# Side-chain swaps in a minibinder against a calpain domain-containing protein

A site made of exposed strand edges, oily side chains and charged helical surfaces poses a mixed chemical problem: a binder has to satisfy backbone hydrogen bonds and cover nonpolar surface without stranding charges away from water. Here that site belonged to a calpain catalytic domain-containing protein from Spiruromorpha, and the binder had 65 residues.

Target sequence, possibly a single domain: MLDLTRIPVPKDFADGIWQFVLNETVEYLAKYSNLRFFSGAIYDQDGDGVRDSDEIIRKSNPSHLFFVLMWCENNVLISHTLCKDVIFIPYILPVKGRNLNCLKSSEYLYDNTARMRDIELLTGMEFFTNRSIWSDVEAIQLRTLLPERKRHRDDDI

Starting binder: LPGAFLAIDPPSDDLSPEEKRRLLRAEVERIREESEAAADDDNTVYLSPGPGAKEAFQRALDAFR

Predicted starting complex, target first:
């Protein structure tokens, strides 16, 4: 069972890029059916690409936030929420960014796309684990895919 | 085992895009208001998941699991 708590972040991050992300997500969720958004904290203080220890996490603020936009090209039945042909765009945003003021927000997001595997390593979450949906090869391909911006061109003008 | 999570479900398909936008903007504004109310100092805010975020996050994870 997931326990959600509040995430401490710098005010500049919350008022800047994070507000832009939320505003864009509203537009996408309003425009497109079956689009989902989820987000969480990343604790990687030493920058090694792997989740920090629980002791460090307990004593620190997040170093990054991730979020994922995902949707299913082939809708599932109402009584079944599984999606084999999932399309997704993961992002990992540092909460202390040096170049936030030098880039347009959309360009900044493009430069910070990630693989789901990056999120797995940084959070300990596992994705694409249902063997009745994805073979081992398919799961590896999905976890390591670096999504192209063009796959959600309908989300941009 | 990551920290707090935020998730937003798609609104009902029965709603028009303008109705969806209005509902979603209200949700984002509520989240922001809760985050501002929880701020500890001038430089840090606590992002709030908002009501229903736990269930929305679980539904999103079920799509990937």
């Amino acid at each position: 069972m997931l326990d959600l708590t509040r995430i401490p972040v710098p005010k500049d991050f919350a008022d800047g890029i994070w507000q832009f992300v939320l505003n864009e997500t509203v537009e996408y969720l309003a425009k497109y059916s079956n689009l989902r958004f989820f987000s969480g904290a990343i604790y990687d203080q030493d920058g090694d690409g792997v989740r920090d220890s629980d002791e460090i996490i307990r004593k620190s603020n997040p170093s990054h936030l991730f979020f994922v936009l995902m949707w299913c090209e082939n809708n599932v039945l109402i009584s079944h929420t599984l999606c084999k042909d999932v399309i997704f765009i993961p992002y990992i945003l540092p909460v202390k960014g040096r170049n936030l003021n030098c880039l347009k927000s959309s360009e900044y997001l493009y430069d910070n796309t990630a693989r789901m595997r990056d999120i797995e390593l940084l959070t300990g979450m596992e994705f694409f684990t249902n063997r009745s949906i994805w073979s081992d090869v398919e799961a590896i391909q999905l976890r390591t895919l670096l999504p192209e911006r063009k796959r959600h061109r309908d989300d941009d003008i | 085992l990551p920290g707090a999570f935020l998730a937003i479900d798609p609104p009902s398909d029965d709603l028009s895009p303008e109705e969806k936008r209005r509902l979603l903007r209200a949700e984002v504004e509520r989240i922001r208001e809760e985050s501002e109310a929880a701020a500890d100092d001038d430089n840090t805010v606590y992002l709030s998941p908002g009501p229903g975020a736990k269930e929305a996050f679980q539904r999103a994870l079920d799509a990937f699991r």

The starting design, which served as the first lead, paired two strands with the target's backbone and laid two helices against its surface. Every structure and every effect on binding described here was computed, not measured.

## Ser35 to Ala

Swapping binder Ser35 to Ala was predicted to be neutral, and the starting design remained the current lead. Neither side chain, on the first helix, made a lasting contact with the target, so the hydroxyl probably had little to contribute.

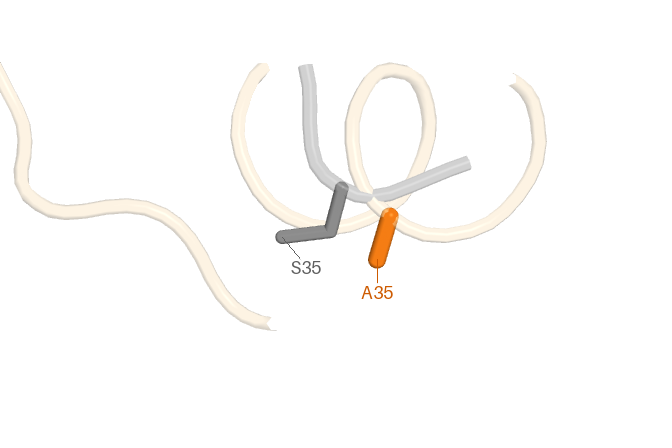
Ser35 to Ala, with the old side chain gray and the new one orange; target residues, blue in other close-ups, are too distant to appear. In every panel, a dashed line is a polar contact in that particular model; the text goes by what most predictions agree on, which may be fewer bonds.

## Leu24 to Tyr

With Leu24 changed to Tyr, the candidate was predicted to bind more weakly. Both residues reached from the first helix to target Val26, Leu29 and Ala30. The unchanged partners did not explain the loss, although a rigid phenol may fit between the helices less comfortably than leucine.

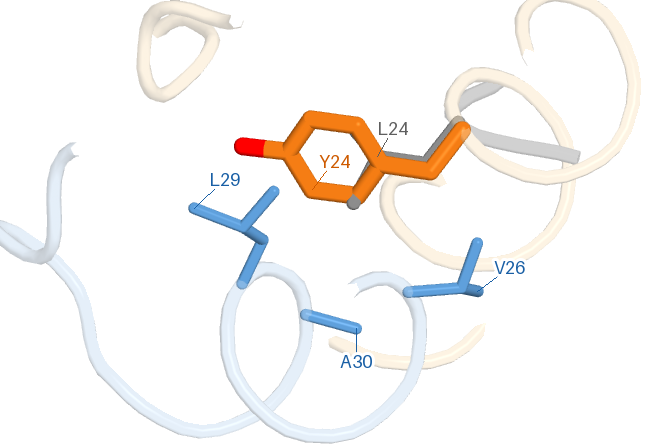
Leu24 to Tyr beside target Val26, Leu29 and Ala30.

## Pro17 to Arg

Pro17 to Arg was predicted to be harmless, but brought no advantage and was not kept. Proline, early in the first helix, had only grazed target Ala30, whereas arginine lay against Ala30 and Lys31. The extra contact apparently mattered little.

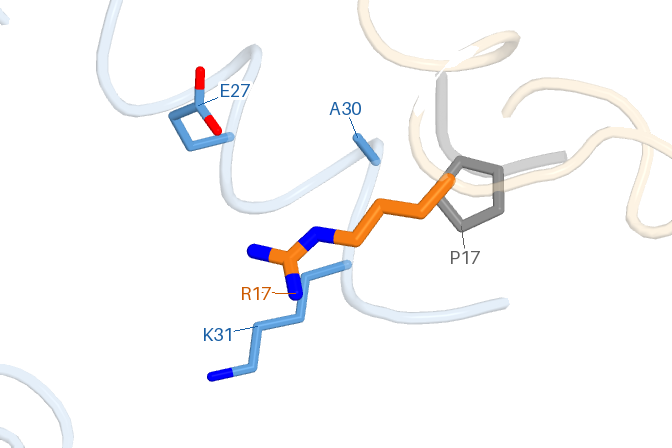
Pro17 to Arg near target Glu27, Ala30 and Lys31.

## Leu24 to Lys and Phe64 to Glu

The modelled interface deteriorated severely when Leu24 became Lys and Phe64 became Glu. The binder could no longer be placed reliably, leaving the new contacts unknown. Leu24 had covered nonpolar helix surface, while Phe64, on the second helix, had occupied a pocket including target Phe38, Met70, Val86 and Phe127. Burying a charge is costly, so either swap could have been responsible.

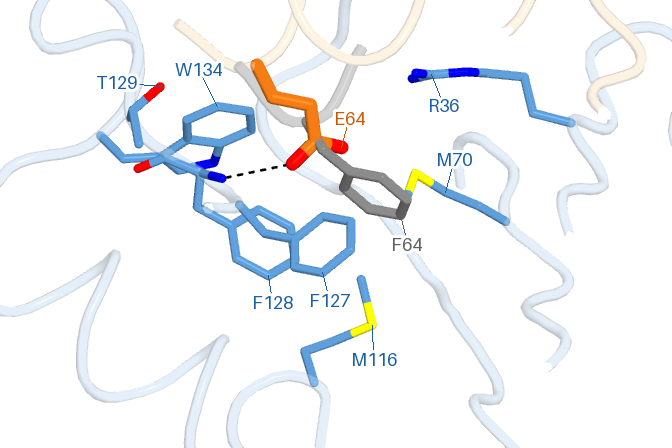
Phe64 to Glu with target residues including Met70, Met116, Phe127 and Phe128.

## Arg25 to Met and Arg65 to Tyr

Combining Arg25 to Met with Arg65 to Tyr was predicted to be deleterious. Methionine touched target Val26 but surrendered the salt bridge to Glu27. At the binder's tail, tyrosine kept the backbone pairing with target Asn130 and exchanged a hydrogen bond to Glu126 for one to Thr129. Binder Asp9 also lost its salt bridge to target Arg36, so several polar losses may have contributed.

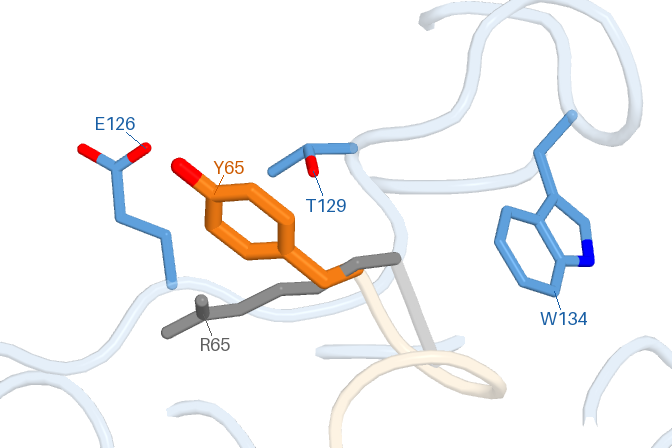
Arg65 to Tyr near target Glu126, Thr129 and Trp134.

## Tyr46 to Met

Tyr46 to Met left predicted binding about the same and was not adopted. From the second strand, methionine rested on target Arg6 and Pro8 just as tyrosine had, suggesting that an aromatic ring was dispensable.

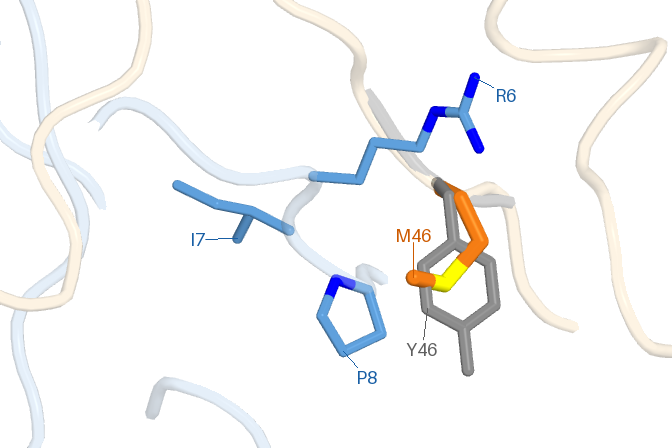
Tyr46 to Met alongside target Arg6, Ile7 and Pro8.

## Pro10 to Leu and Tyr46 to Ser

The candidate carrying Pro10 to Leu and Tyr46 to Ser was expected to be a weaker binder. Leucine, in a loop, made firmer contact with target Leu29, while serine retained target Arg6 but lost Pro8. Serine may have been too short, or the loop may have missed proline's stiffness.

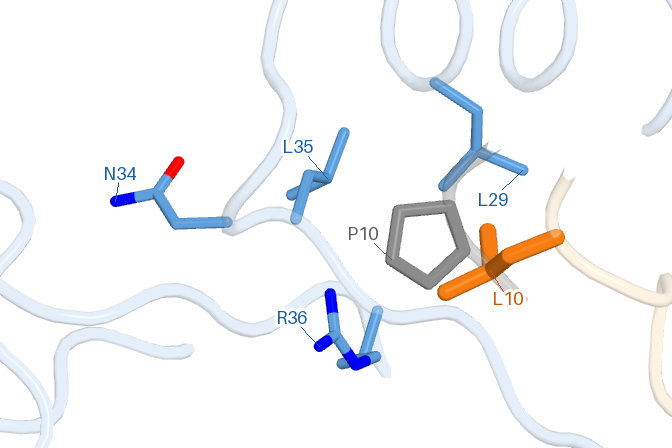
Pro10 to Leu near target Leu29, Asn34, Leu35 and Arg36.

## Ala4 to Gly and Ala60 to Lys

Together, Ala4 to Gly and Ala60 to Lys were predicted to be harmful. Glycine traded packing against target Thr5, Arg6 and Ile7 for a backbone hydrogen bond with Leu4. Lysine, on the second helix, still met target Phe38 but also reached the positive Arg36. A looser loop and charge repulsion were both plausible causes.

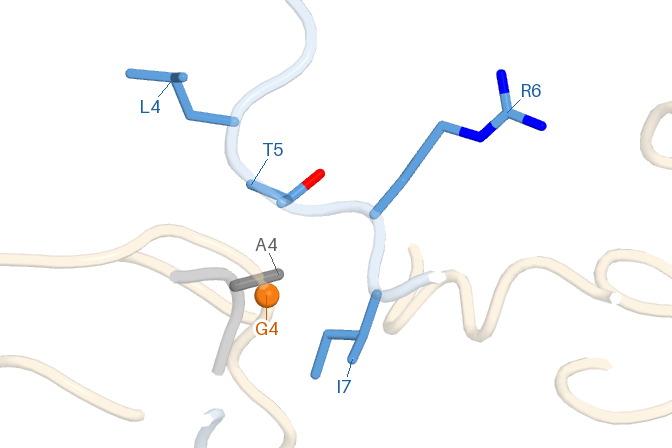
Ala4 to Gly beside target Leu4, Thr5, Arg6 and Ile7.

## Arg25 to Tyr

Arg25 to Tyr was predicted to be neutral, leaving the current lead in place. Tyrosine replaced the salt bridge to target Glu27 with a hydrogen bond and leaned on Asn23 and Val26. These contacts may have compensated for the missing charge.

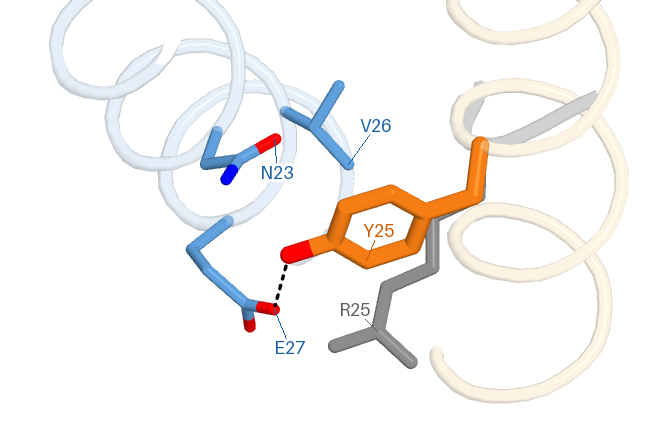
Arg25 to Tyr with target Asn23, Val26 and Glu27.

## Pro17 to Arg and Leu47 to Tyr

With Pro17 to Arg and Leu47 to Tyr, the modelled interface improved, and both swaps entered the current lead. Arginine again met target Ala30 and Lys31. On the second strand, tyrosine preserved leucine's backbone bond to target Ile7 and its contacts with Val9 and Trp18. Elsewhere, binder Glu36 gained a salt bridge to target Lys11.

Because Arg17 alone had been neutral, Tyr47 was the likelier contributor, perhaps by covering the tryptophan more fully, though it was never tried alone.

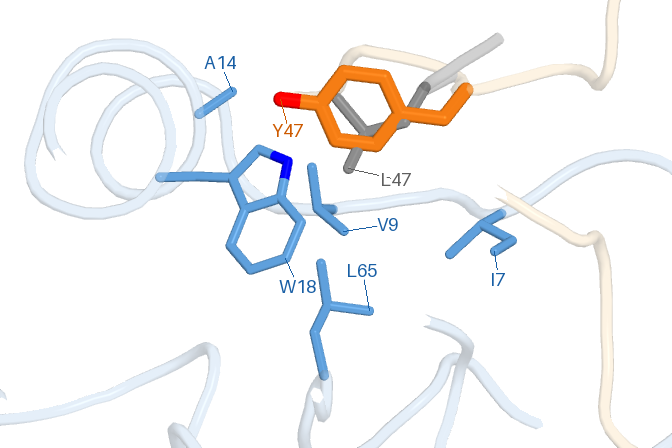
Leu47 to Tyr among target Ile7, Val9, Ala14, Trp18 and Leu65.

## Phe64 to Leu

After Phe64 was swapped to Leu, the candidate was predicted to bind more tightly and became the current lead. In the preceding lead, phenylalanine had touched target Met70, Trp71 and Val86. Leucine reached target Phe38, Met70, Val86, Phe127 and Phe128 and restored the backbone bond to Phe128. The smaller side chain may have settled into the pocket more easily.

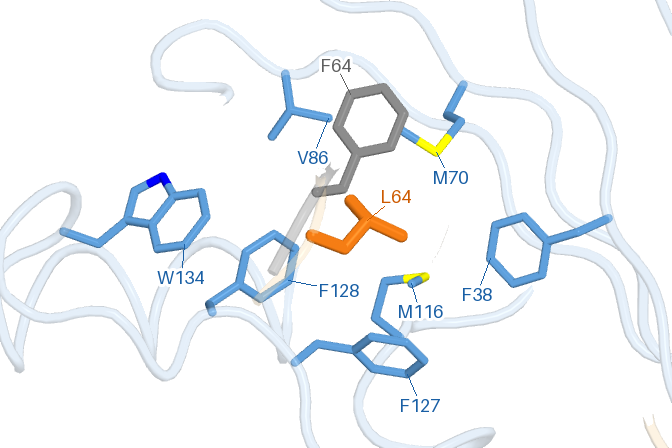
Phe64 to Leu among target Phe38, Met70, Val86, Phe127 and Phe128.

## Pro49 to Gln

Pro49 to Gln was predicted to be strongly deleterious. This loop proline had only brushed target Thr5, whereas glutamine lay against it and added a backbone hydrogen bond, so local contacts did not explain the loss. Binder Phe5 lost its packing with target Ser39 and Gly40, hinting that proline had helped hold the binder's shape.

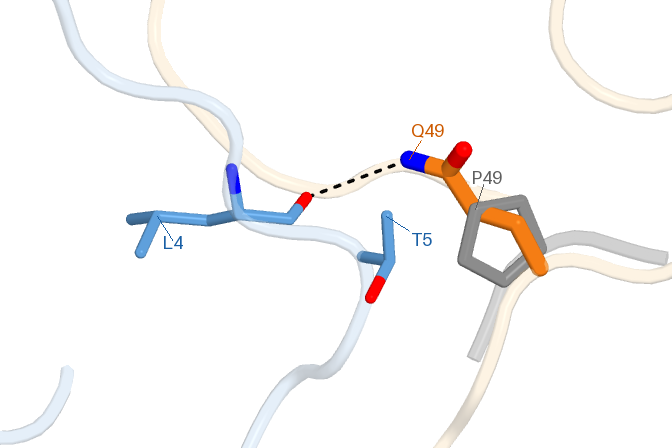
Pro49 to Gln beside target Leu4 and Thr5.

## Arg17 to Tyr

Changing Arg17 to Tyr made little difference to the modelled interface, so arginine stayed. Tyrosine kept the contacts with target Ala30 and Lys31 and added a hydrogen bond to Glu27. Such bonds often earn little where water can supply them equally well.

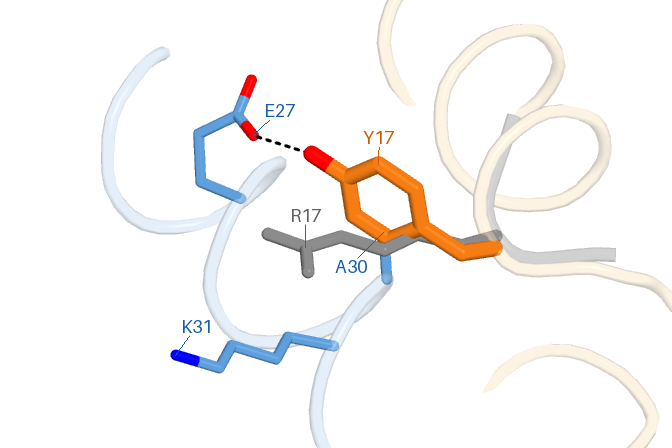
Arg17 to Tyr near target Glu27, Ala30 and Lys31.

## Ala4 to Gly and Leu6 to Phe

Ala4 to Gly paired with Leu6 to Phe gave a candidate expected to be a weaker binder. Position 4 made only glancing contacts before and after. On the first strand, phenylalanine kept target Phe37 and the backbone pairing with Ser39 and added Leu22, but binder Phe5 lost packing with target Ser39 and Gly40. Either added bulk or glycine's flexibility might have disturbed the strand.

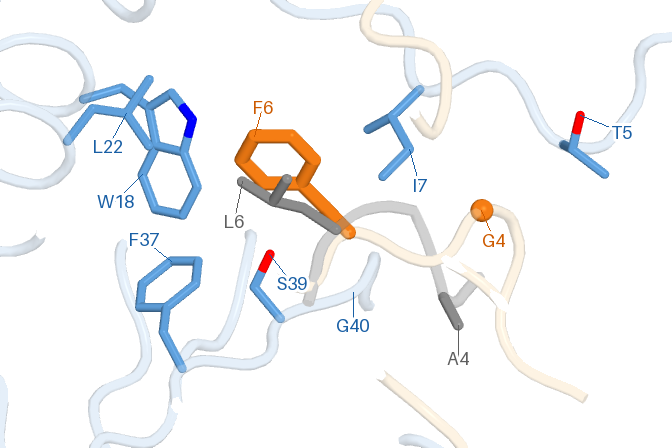
Leu6 to Phe and Ala4 to Gly with target residues including Leu22, Phe37, Ser39 and Gly40.

## Thr44 to Ile and Leu64 to Phe

When Thr44 went to Ile and Leu64 returned to Phe, the modelled interface deteriorated. Isoleucine, on the second strand, kept target Pro8 and added Val9. Phenylalanine retained leucine's partners and also reached target Val68, Phe88 and Met116. The earlier single swap made Phe64 the likelier cause, suggesting that touching more of a pocket need not mean fitting it better.

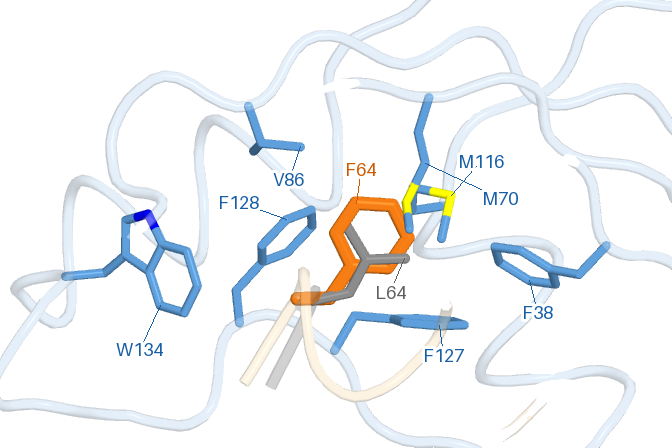
Leu64 to Phe among target Phe38, Met70, Val86, Met116 and Phe127.

## Leu6 to Gln and Tyr47 to Trp

Leu6 to Gln with Tyr47 to Trp was predicted to be very harmful. Both positions kept their backbone pairing, but glutamine lost contact with target Phe37, and tryptophan left target Val9 for Ile7 and Leu65 while retaining Trp18. A polar amide in oily surroundings, an oversized ring, or both could have accounted for this.

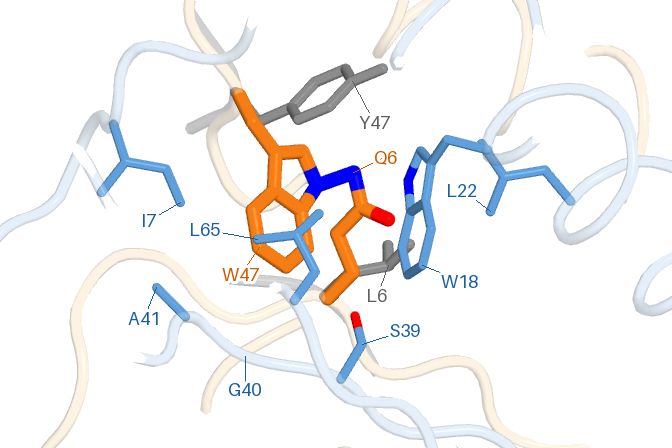
Tyr47 to Trp and Leu6 to Gln with target residues including Ile7, Trp18, Ser39 and Leu65.

## Arg59 to Tyr

The Arg59 to Tyr candidate was predicted to bind more weakly. Arginine, on the second helix, had sat near the similarly charged target Arg36. Tyrosine removed that repulsion, rested on Arg36 and hydrogen-bonded to the backbone of target His80. Since this looked favorable, the cost may have lain elsewhere, for instance in binder Phe57 losing target Met125.

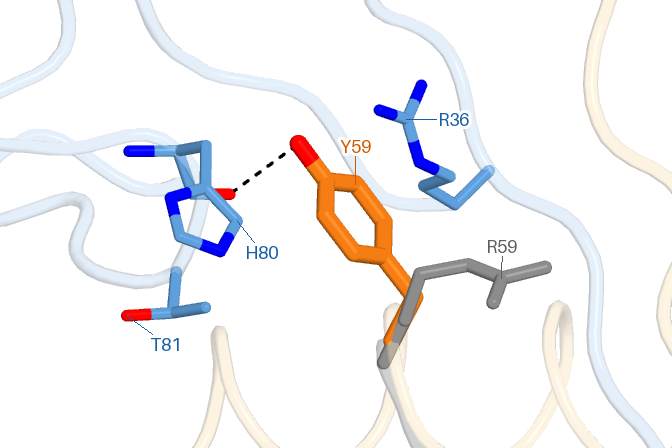
Arg59 to Tyr near target Arg36, His80 and Thr81.

## Ala4 to Ile and Phe5 to Ile

Ala4 to Ile and Phe5 to Ile were jointly predicted to be beneficial, and both joined the current lead. Position 4 still only skimmed the target. Ile5 kept phenylalanine's contacts with target Ile7, Trp18, Ser39, Gly40 and Leu65, while binder Pro2 and Phe57 gained target Phe66. Isoleucine's branching favors extended backbones and may have steadied the first strand, but neither swap could be credited separately.

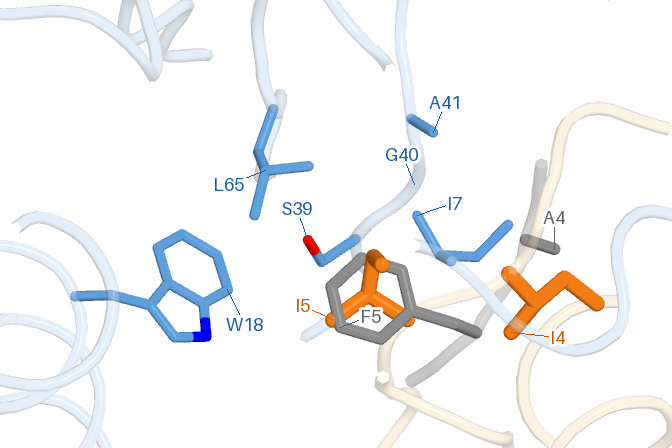
Phe5 to Ile and Ala4 to Ile with target Ile7, Trp18, Ser39, Gly40 and Leu65.

## Lys20 to Arg and Phe57 to Tyr

With Lys20 to Arg and Phe57 to Tyr, the candidate was expected to be a much weaker binder. Arginine, on the first helix, stayed against target Ala30 and added a hydrogen bond to its backbone. Tyrosine, on the second, kept target Phe38 but lost Phe66 and Met125. A hydroxyl in that nonpolar patch was a plausible cause, although the swaps were not separated.

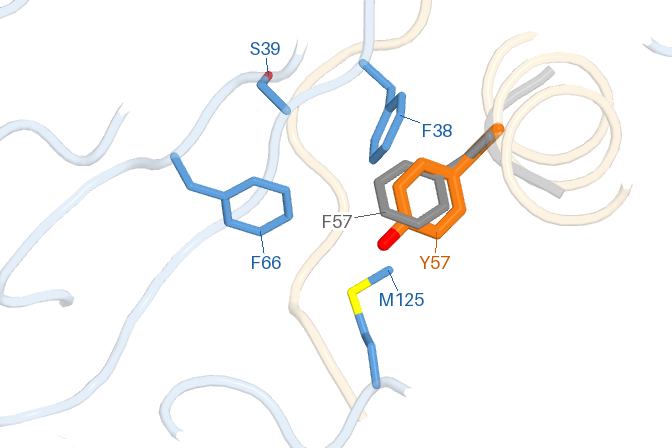
Phe57 to Tyr near target Phe38, Ser39, Phe66 and Met125.

## The resulting binder

The best design carried Ala4 to Ile, Phe5 to Ile, Pro17 to Arg, Leu47 to Tyr and Phe64 to Leu. Its interface was modelled with confidence, and it was predicted to bind far more tightly than the start.

Final sequence: LPGIILAIDPPSDDLSREEKRRLLRAEVERIREESEAAADDDNTVYYSPGPGAKEAFQRALDALR

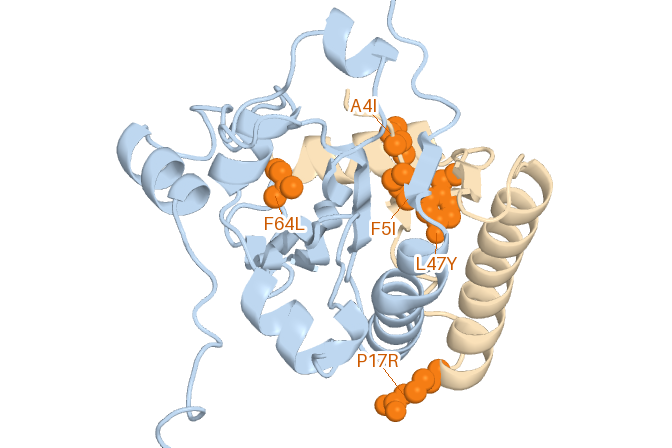
The final complex, with the target pale blue, the binder pale orange and the changed side chains as orange spheres.

## What the predictions favored

The favored binder paired its strands with target Phe37 and Ser39 on one side and Ile7 and Val9 on the other. On those strands, the predictions favored aliphatic Ile5 (introduced with Ile4) and Leu6, plus Tyr47 against target Trp18. On the binder's helices, they favored Leu24 against target Val26, Leu29 and Ala30, Phe57 against target Phe38, Phe66 and Met125, and leucine over phenylalanine at position 64. Binder Arg21, Arg25, Arg32 and Glu36 supplied salt bridges to the target's helix, while binder positions 17, 25, 35 and 46 tolerated some variation.

The predictions argued against enlarging binder Leu24 to tyrosine or replacing Pro49 or Arg59 merely to gain contacts. Less directly, paired swaps warned against glycine at position 4 and against charged or polar groups at positions 6, 24, 57 and 64, where well-fitting nonpolar side chains were favored.